Target, an NAD(P)-binding domain-containing protein from Actinomycetes: MRIVVLGANGGVGRQAVRAAAERGHQVVAAARATDPGAADDGVDRRAVDVRDADAVHAALAGVDAVLWCVGVTRTSGPGVGSAALPHVVAAARSHGVTRLVSVSGAGVDLPGDRKGLGARLVSALTHRLAGALVGDKEAEHRILAASDLVWTEVRPPRLTDGGATGRWRLGDDAPGLTASPVTRGDVAEAMLDLAADPGQWVRASPFISTVRG

Starting minibinder: SKKEKTKEALREAAKDLGIDYVTEQDYDDIADIFEDFGVNYRDKETMLAIMKVYHSIWYLRNQ

Co-folded model of the target and the binder:
């Protein structure tokens, strides 16, 4: 497949680029600045400012799926993802691209969530301590829900740096307070599996969790 | 007060995890949430788990 990764220099984004390339996909790695230290791995790295609708439109030409890994950075400030995602929706419609997989967080509350006490505590902490980020991801959800895209929104708990372990699952059950973290490599693997199987978790926001013995 | 004991337990948990960047405002905010949820400040495993979640949130704010 030809896959565009938006937010390719972020923690999950870097893992998604690596995972897509290892699976033999044609990868467009899009970030505000190219990574000058990147290995010669055949990945098409482009400087794309996601706030620029024309740049987003050009980046989606000929792609089969979009991986949305855009997050808040110290230099971007809050609101970049929610302001830019409409450009992706419009560009996807223009190019006939329907598959989008995004990353949100387990602390984001959505209608119909069933969270136990520990998961509700995590949500309360996240809303209090990172409310701008939560607000962005809630706005992104509303944008996706209003679109015609075949989207899936992955909601991880605590993330750690690390490659794919293969010990993860997607589900409706929110991870609790003591849940094991999920590696960024496993989030990336889940995103690639979802991109390749658009019939799973259609227009849904599953949690990702670490599988225990 | 319960709130002050909760903050002290959180500071001890942060110290045990090597987390040294927690602001007093953040401790205050976490302690307020705990009173709403009835969290036991003597439950050391819960205090450690909370500070691990805090670290994840801090990382998101400071990327």
């Amino acid at each position: 497949m030809r896959i565009v990764v938006l937010g390719a220099n972020g923690g999950v984004g870097r893992q998604a680029v690596r995972a897509a390339a290892e699976r033999g996909h044609q990868v467009v790695a899009a970030a505000r600045a190219t990574d000058p230290g990147a290995a010669d791995d055949g990945v098409d790295r482009r400087a794309v400012d996601v706030r620029d609708a024309d740049a987003v439109h050009a980046a989606l030409a000929g792609v089969d799926a979009v991986l949305w890994c855009v997050g808040v950075t110290r230099t971007s400030g809050p609101g970049v993802g929610s302001a830019a995602l409409p450009h992706v929706v419009a560009a996807a419609r223009s190019h006939g691209v329907t598959r989008l997989v995004s990353v949100s967080g387990a602390g984001v509350d959505l209608p119909g969530d069933r969270k136990g006490l520990g998961a509700r505590l995590v949500s309360a902490l996240t809303h209090r301590l990172a409310g701008a980020l939560v607000g962005d991801k809630e706005a992104e959800h509303r944008i996706l829900a209003a679109s015609d895209l075949v989207w899936t929104e992955v909601r991880p708990p605590r993330l750690t740096d690390g490659g794919a372990t293969g010990r993860w699952r997607l589900g409706d059950d929110a991870p609790g307070l003591t849940a094991s973290p999920v590696t960024r490599g496993d989030v990336a693997e889940a995103m690639l599996d979802l991109a390749a199987d658009p019939g799973q978790w259609v227009r849904a926001s599953p949690f990702i969790s670490t599988v225990r013995g | 007060s319960k709130k002050e004991k909760t903050k002290e337990a959180l500071r001890e948990a942060a110290k045990d995890l090597g987390i040294d960047y927690v602001t007093e405002q953040d401790y205050d905010d976490i302690a307020d949430i705990f009173e709403d949820f009835g969290v036991n400040y003597r439950d050391k495993e819960t205090m450690l788990a909370i500070m691990k979640v805090y670290h994840s949130i801090w990382y998101l704010r400071n990327q």

All structures and binding effects described here are computer predictions, not measurements.

## Step 1: L60->Y

A quick pass on L60->Y predicts little change in binding. In the binder's third helix, L60 rests against target L133, while tyrosine only grazes target V72, L133 and L159. The larger ring seems to find no snug fit, and the starting design remains the current lead.

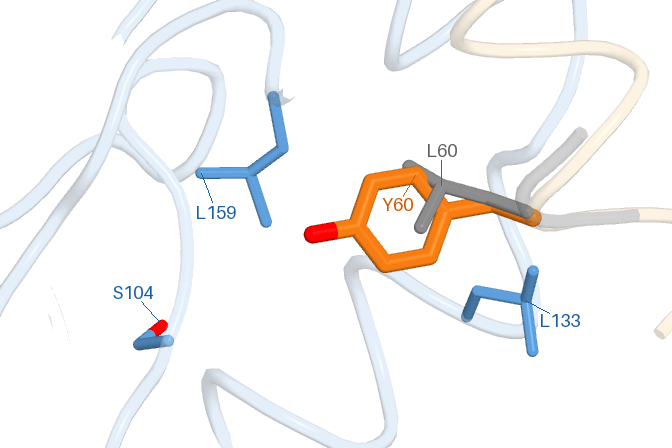
Binder L60->Y, with the old side chain in gray, the new one in orange, and target S104, L133 and L159 in blue. These views use one predicted model apiece and draw its polar contacts as dashes; the description keeps to bonds found in a majority of the models.

## Step 2: I30->V

The I30->V variant shows essentially unchanged predicted binding. Either side chain reaches target L125 from the binder's second helix, so isoleucine's extra carbon appears dispensable. The replacement is not kept.

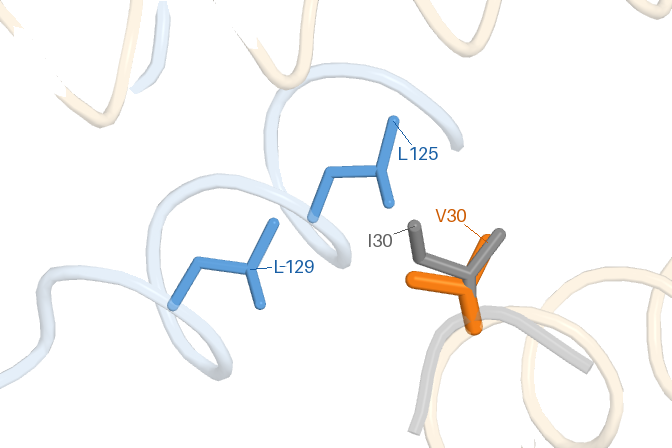
Binder I30->V beside target L125 and L129.

## Step 3: I30->E

I30->E is predicted to leave the binder holding the target far less tightly. The variant cannot be placed reliably on the target, so its contacts are unknown. A likely cause is that a charged carboxylate makes a poor partner for target L125, the hydrophobic residue that isoleucine touches. I30 stays.

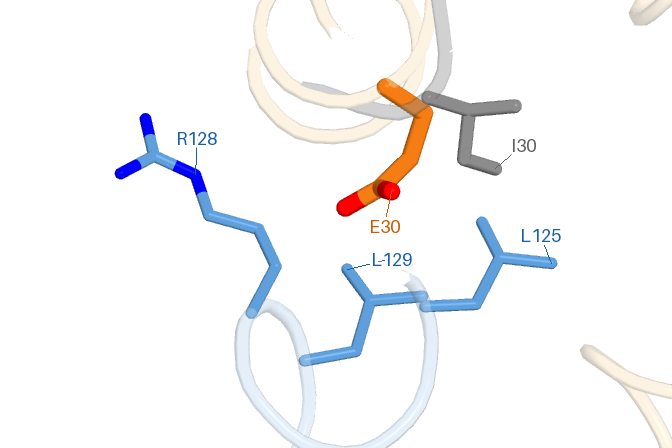
Binder I30->E, overlaid on the current lead's pose, with target L125, R128 and L129.

## Step 4: Q63->V

The sequence containing Q63->V is modelled to bind about as tightly as the current lead. The binder's last residue trades a backbone-to-backbone hydrogen bond with target R74 for glancing contact with target T73 and R74. That bond may contribute little at a loose chain end. Q63 is retained.

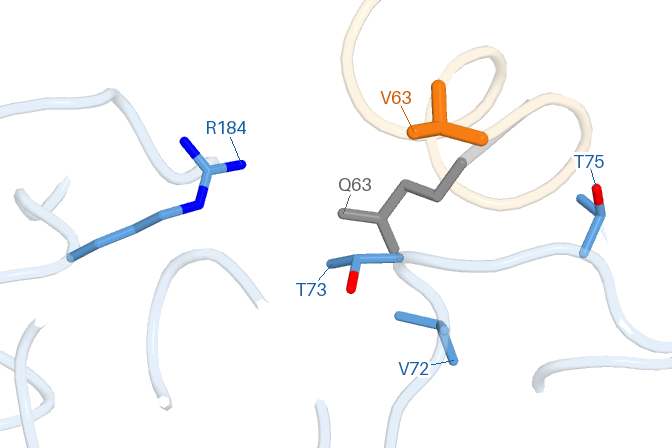
Binder Q63->V near target V72, T73, T75 and R184.

## Step 5: I30->F

On a quick pass, I30->F seems neutral for predicted binding. The ring keeps the contact with target L125 and adds target L129, while binder F34 also reaches L125. Position 30 seems to care more about hydrophobic character than size, and the current lead stands.

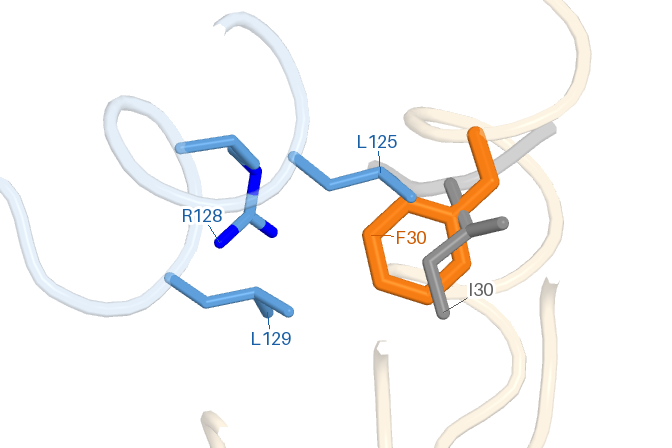
Binder I30->F with target L125, R128 and L129.

## Step 6: L60->W

The L60->W variant shows better predicted binding. Where leucine meets only target L133, tryptophan spreads across target T126, A130, L133 and V134, although binder F34 loses touch with target L121. The broad indole probably covers this largely nonpolar patch in a way that neither leucine nor tyrosine can. This variant becomes the current lead.

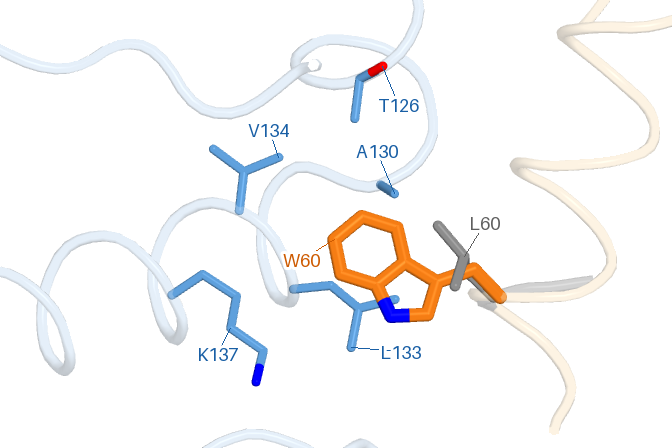
Binder L60->W among target T126, A130, L133, V134 and K137.

## Step 7: A49->S

A49->S is expected to leave the binder attached about as tightly. In the third helix, alanine touches target loop residues L177 and T178, while serine keeps only L177. Binder Y59 also gains contact with target R184. A small polar side chain seems tolerable here, but it is not carried forward.

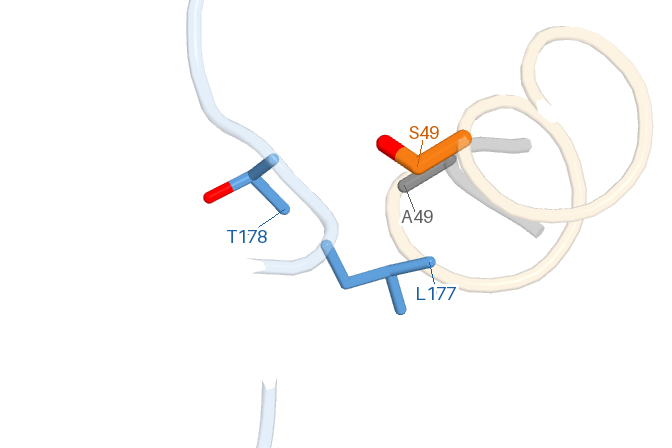
Binder A49->S next to target L177 and T178.

## Step 8: D29->Y

The sequence containing D29->Y is predicted to bind more loosely. D29, in the binder's second helix, forms a salt bridge with target R128; tyrosine still touches the arginine but cannot pair with its charge. Among other shifts, binder W60 loses target T126 and V134. The missing charge pair and the disturbed tryptophan may both contribute, and D29 stays.

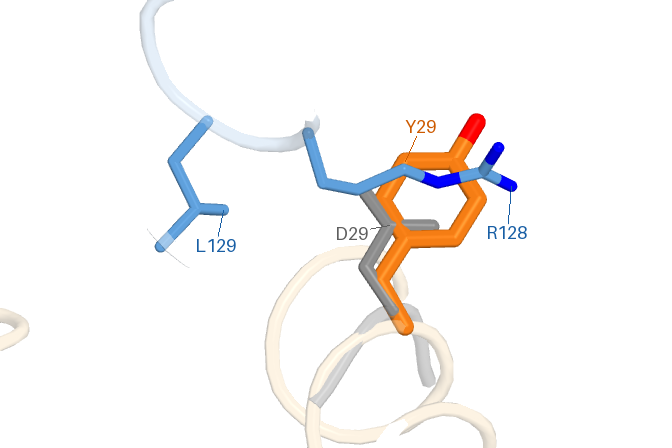
Binder D29->Y with target R128 and L129.

## Step 9: Y59->L

A quick pass on Y59->L predicts no real effect on binding. Neither residue makes lasting contact with the target from this third-helix position. Elsewhere, binder F34 picks up target L121 and L125, and binder V53 also meets L125, without evident benefit. The current lead is unchanged.

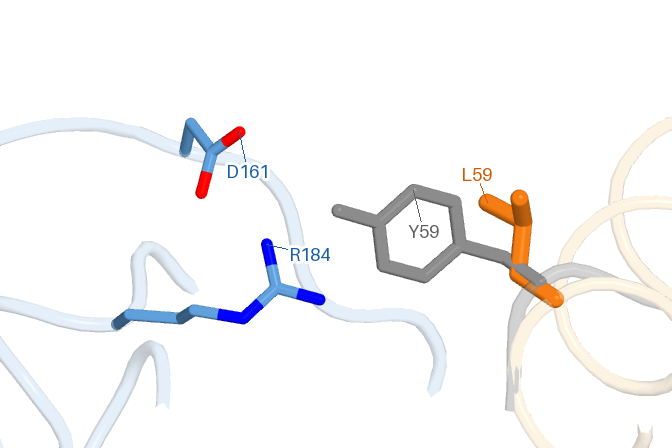
Binder Y59->L near target D161 and R184.

## Step 10: Y59->E

The Y59->E variant shows stronger computed binding. Tyrosine has no stable partner, and glutamate only brushes target L159 and R184, so direct contacts explain little. Longer-range attraction to the positive R184 is plausible, and would fit the lack of gain from uncharged leucine. E59 joins W60 in the current lead.

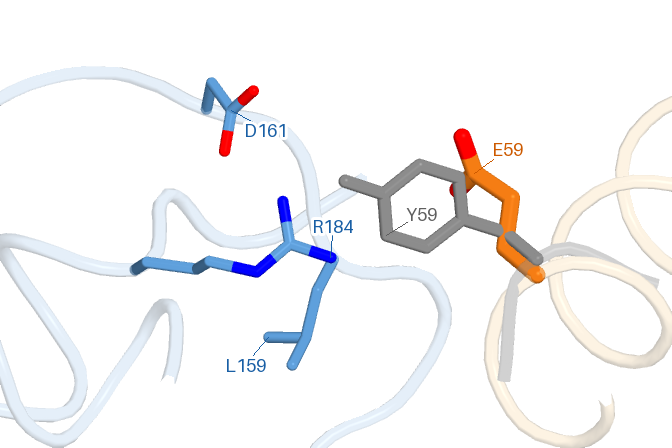
Binder Y59->E near target L159, D161 and R184.

## Step 11: I30->V

Made alongside E59 and W60, I30->V is expected to leave binding about as tight. Valine again preserves isoleucine's contact with target L125, suggesting that the tolerance at this position carries over to the new background. The current lead keeps I30.

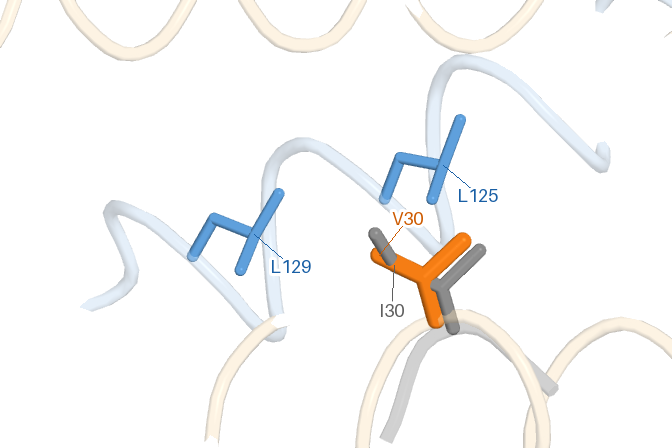
Binder I30->V with target L125 and L129.

## Step 12: I57->Y

The sequence containing I57->Y is modelled to bind far more loosely. In the third helix, binder I57 lies against target L125, T126 and L129. Tyrosine hydrogen-bonds to T126 and reaches target A130, but gives up L125. Binder V53 also loses target V122, and binder W60 loses target T126 and V134. The ring probably crowds its neighbours out of place, and the replacement is dropped.

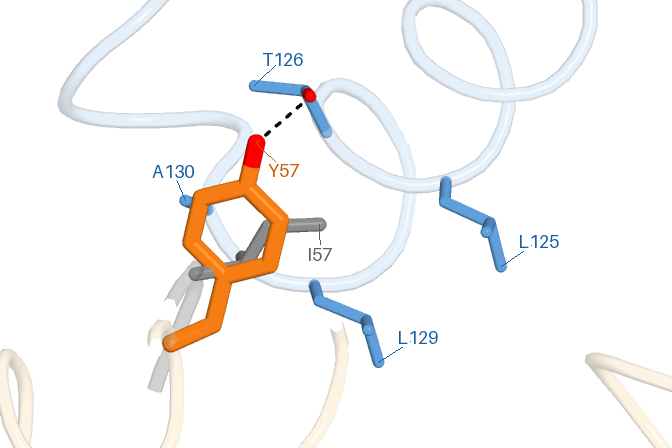
Binder I57->Y among target L125, T126, L129 and A130.

## Step 13: K52->R

On a quick pass, K52->R is computed to be binding-neutral. Both side chains extend from the third helix to lie along target R158, and arginine brings its own positive charge close to it. Any added repulsion appears small or offset. K52 stays.

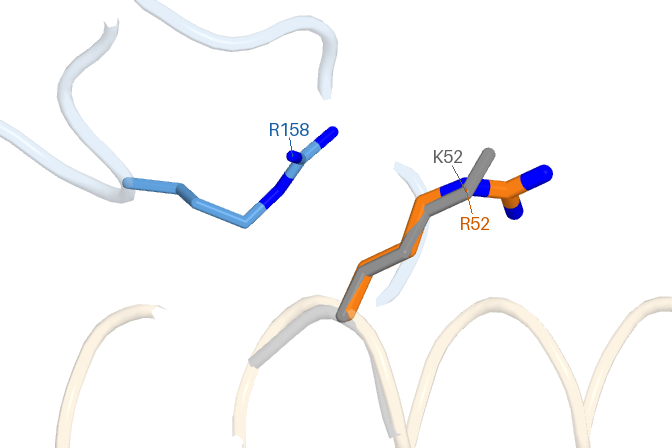
Binder K52->R beside target R158.

## Step 14: S56->W

The S56->W variant shows much poorer predicted binding. Serine, in the third helix, touches target R158. Tryptophan adds target V122 and P157, with a hydrogen bond to the P157 backbone. However, binder W60 loses target A130, and binder Q63 loses its hydrogen bond to target R74. The added bulk may lever the end of the helix out of position, and S56 is retained.

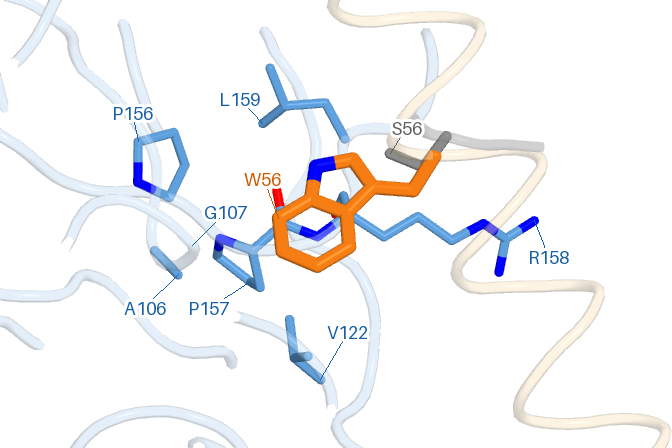
Binder S56->W with target residues including V122, P157 and R158.

## Step 15: I57->N

I57->N is predicted to leave the binder holding the target less tightly. Asparagine hydrogen-bonds to target T126 but loses target L125. Binder I30 and I33 also lose L125, though binder F34 and V53 gain it, and binder W60 parts from T126. As with tyrosine, a hydrogen bond seems a poor exchange for isoleucine's nonpolar fit. I57 stays.

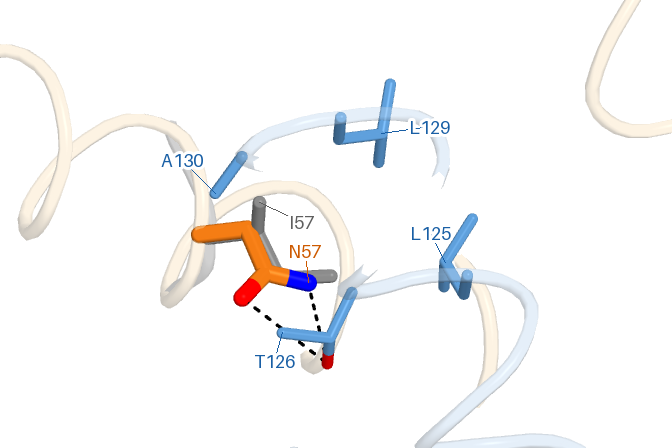
Binder I57->N among target L125, T126, L129 and A130.

## Step 16: F34->L

The sequence containing F34->L is predicted to bind far more tightly. Both residues meet target L121 from the second helix, so the contacts alone do not explain the gain. Phenylalanine's contact comes and goes across earlier variants, hinting that the smaller leucine may settle more comfortably. L34 enters the current lead.

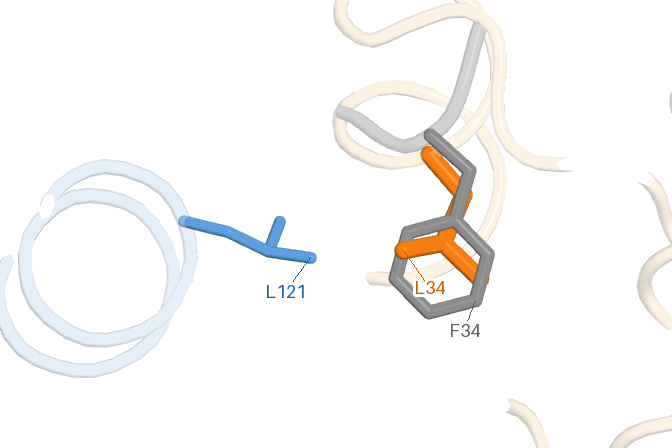
Binder F34->L beside target L121.

## Step 17: V53->Q

A quick pass on V53->Q predicts about the same binding. Glutamine keeps this third-helix position's contact with target V122, adds target R158 and hydrogen-bonds to the backbone of target L177. Binder I50 also gains target L121 and L125. The cost of taking a polar amide out of water may cancel these additions, and V53 stays.

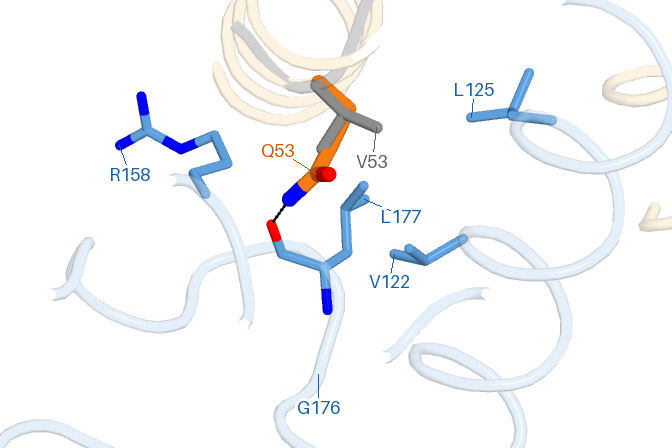
Binder V53->Q with target V122, L125, R158, G176 and L177.

## What this target wants from a binder

The best design overall combines F34->L, Y59->E and L60->W. Its interface is modelled with confidence, and its predicted binding is far better than that of the starting design.

Final sequence: SKKEKTKEALREAAKDLGIDYVTEQDYDDIADILEDFGVNYRDKETMLAIMKVYHSIWEWRNQ

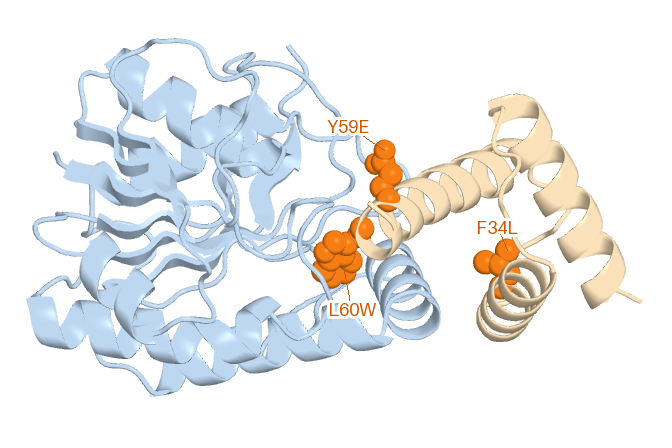
The whole final complex, with the target in pale blue, the binder in pale orange, and the side chains from F34->L, Y59->E and L60->W as orange spheres.

The predictions favor a hydrophobic face, formed by the binder's second and third helices, against the target stretch from L117 to V134. They prefer leucine to phenylalanine at binder position 34, opposite target L121. At 57 they favor isoleucine, against target L125, T126 and L129, and at 60 tryptophan, which in the final complex spans target T126, A130, L133, V134 and K137. Position 30 accepts isoleucine, valine or phenylalanine. Binder I33 and F37 also belong to this face, though neither is varied.

Around that core, the predictions favor acidic side chains near target arginines: binder D29 paired with R128, and binder E59 in the vicinity of R184. Binder position 56 does much better with small serine than with tryptophan, while 49, 52, 53 and 63 each tolerate the one alternative tried.

The changes to avoid, by these predictions, are a negative charge at binder position 30, loss of the salt bridge at 29, great bulk at 56, and a large or polar side chain at 57. Extra contacts and hydrogen bonds do not by themselves improve predicted binding, especially when they come at the expense of the existing hydrophobic fit.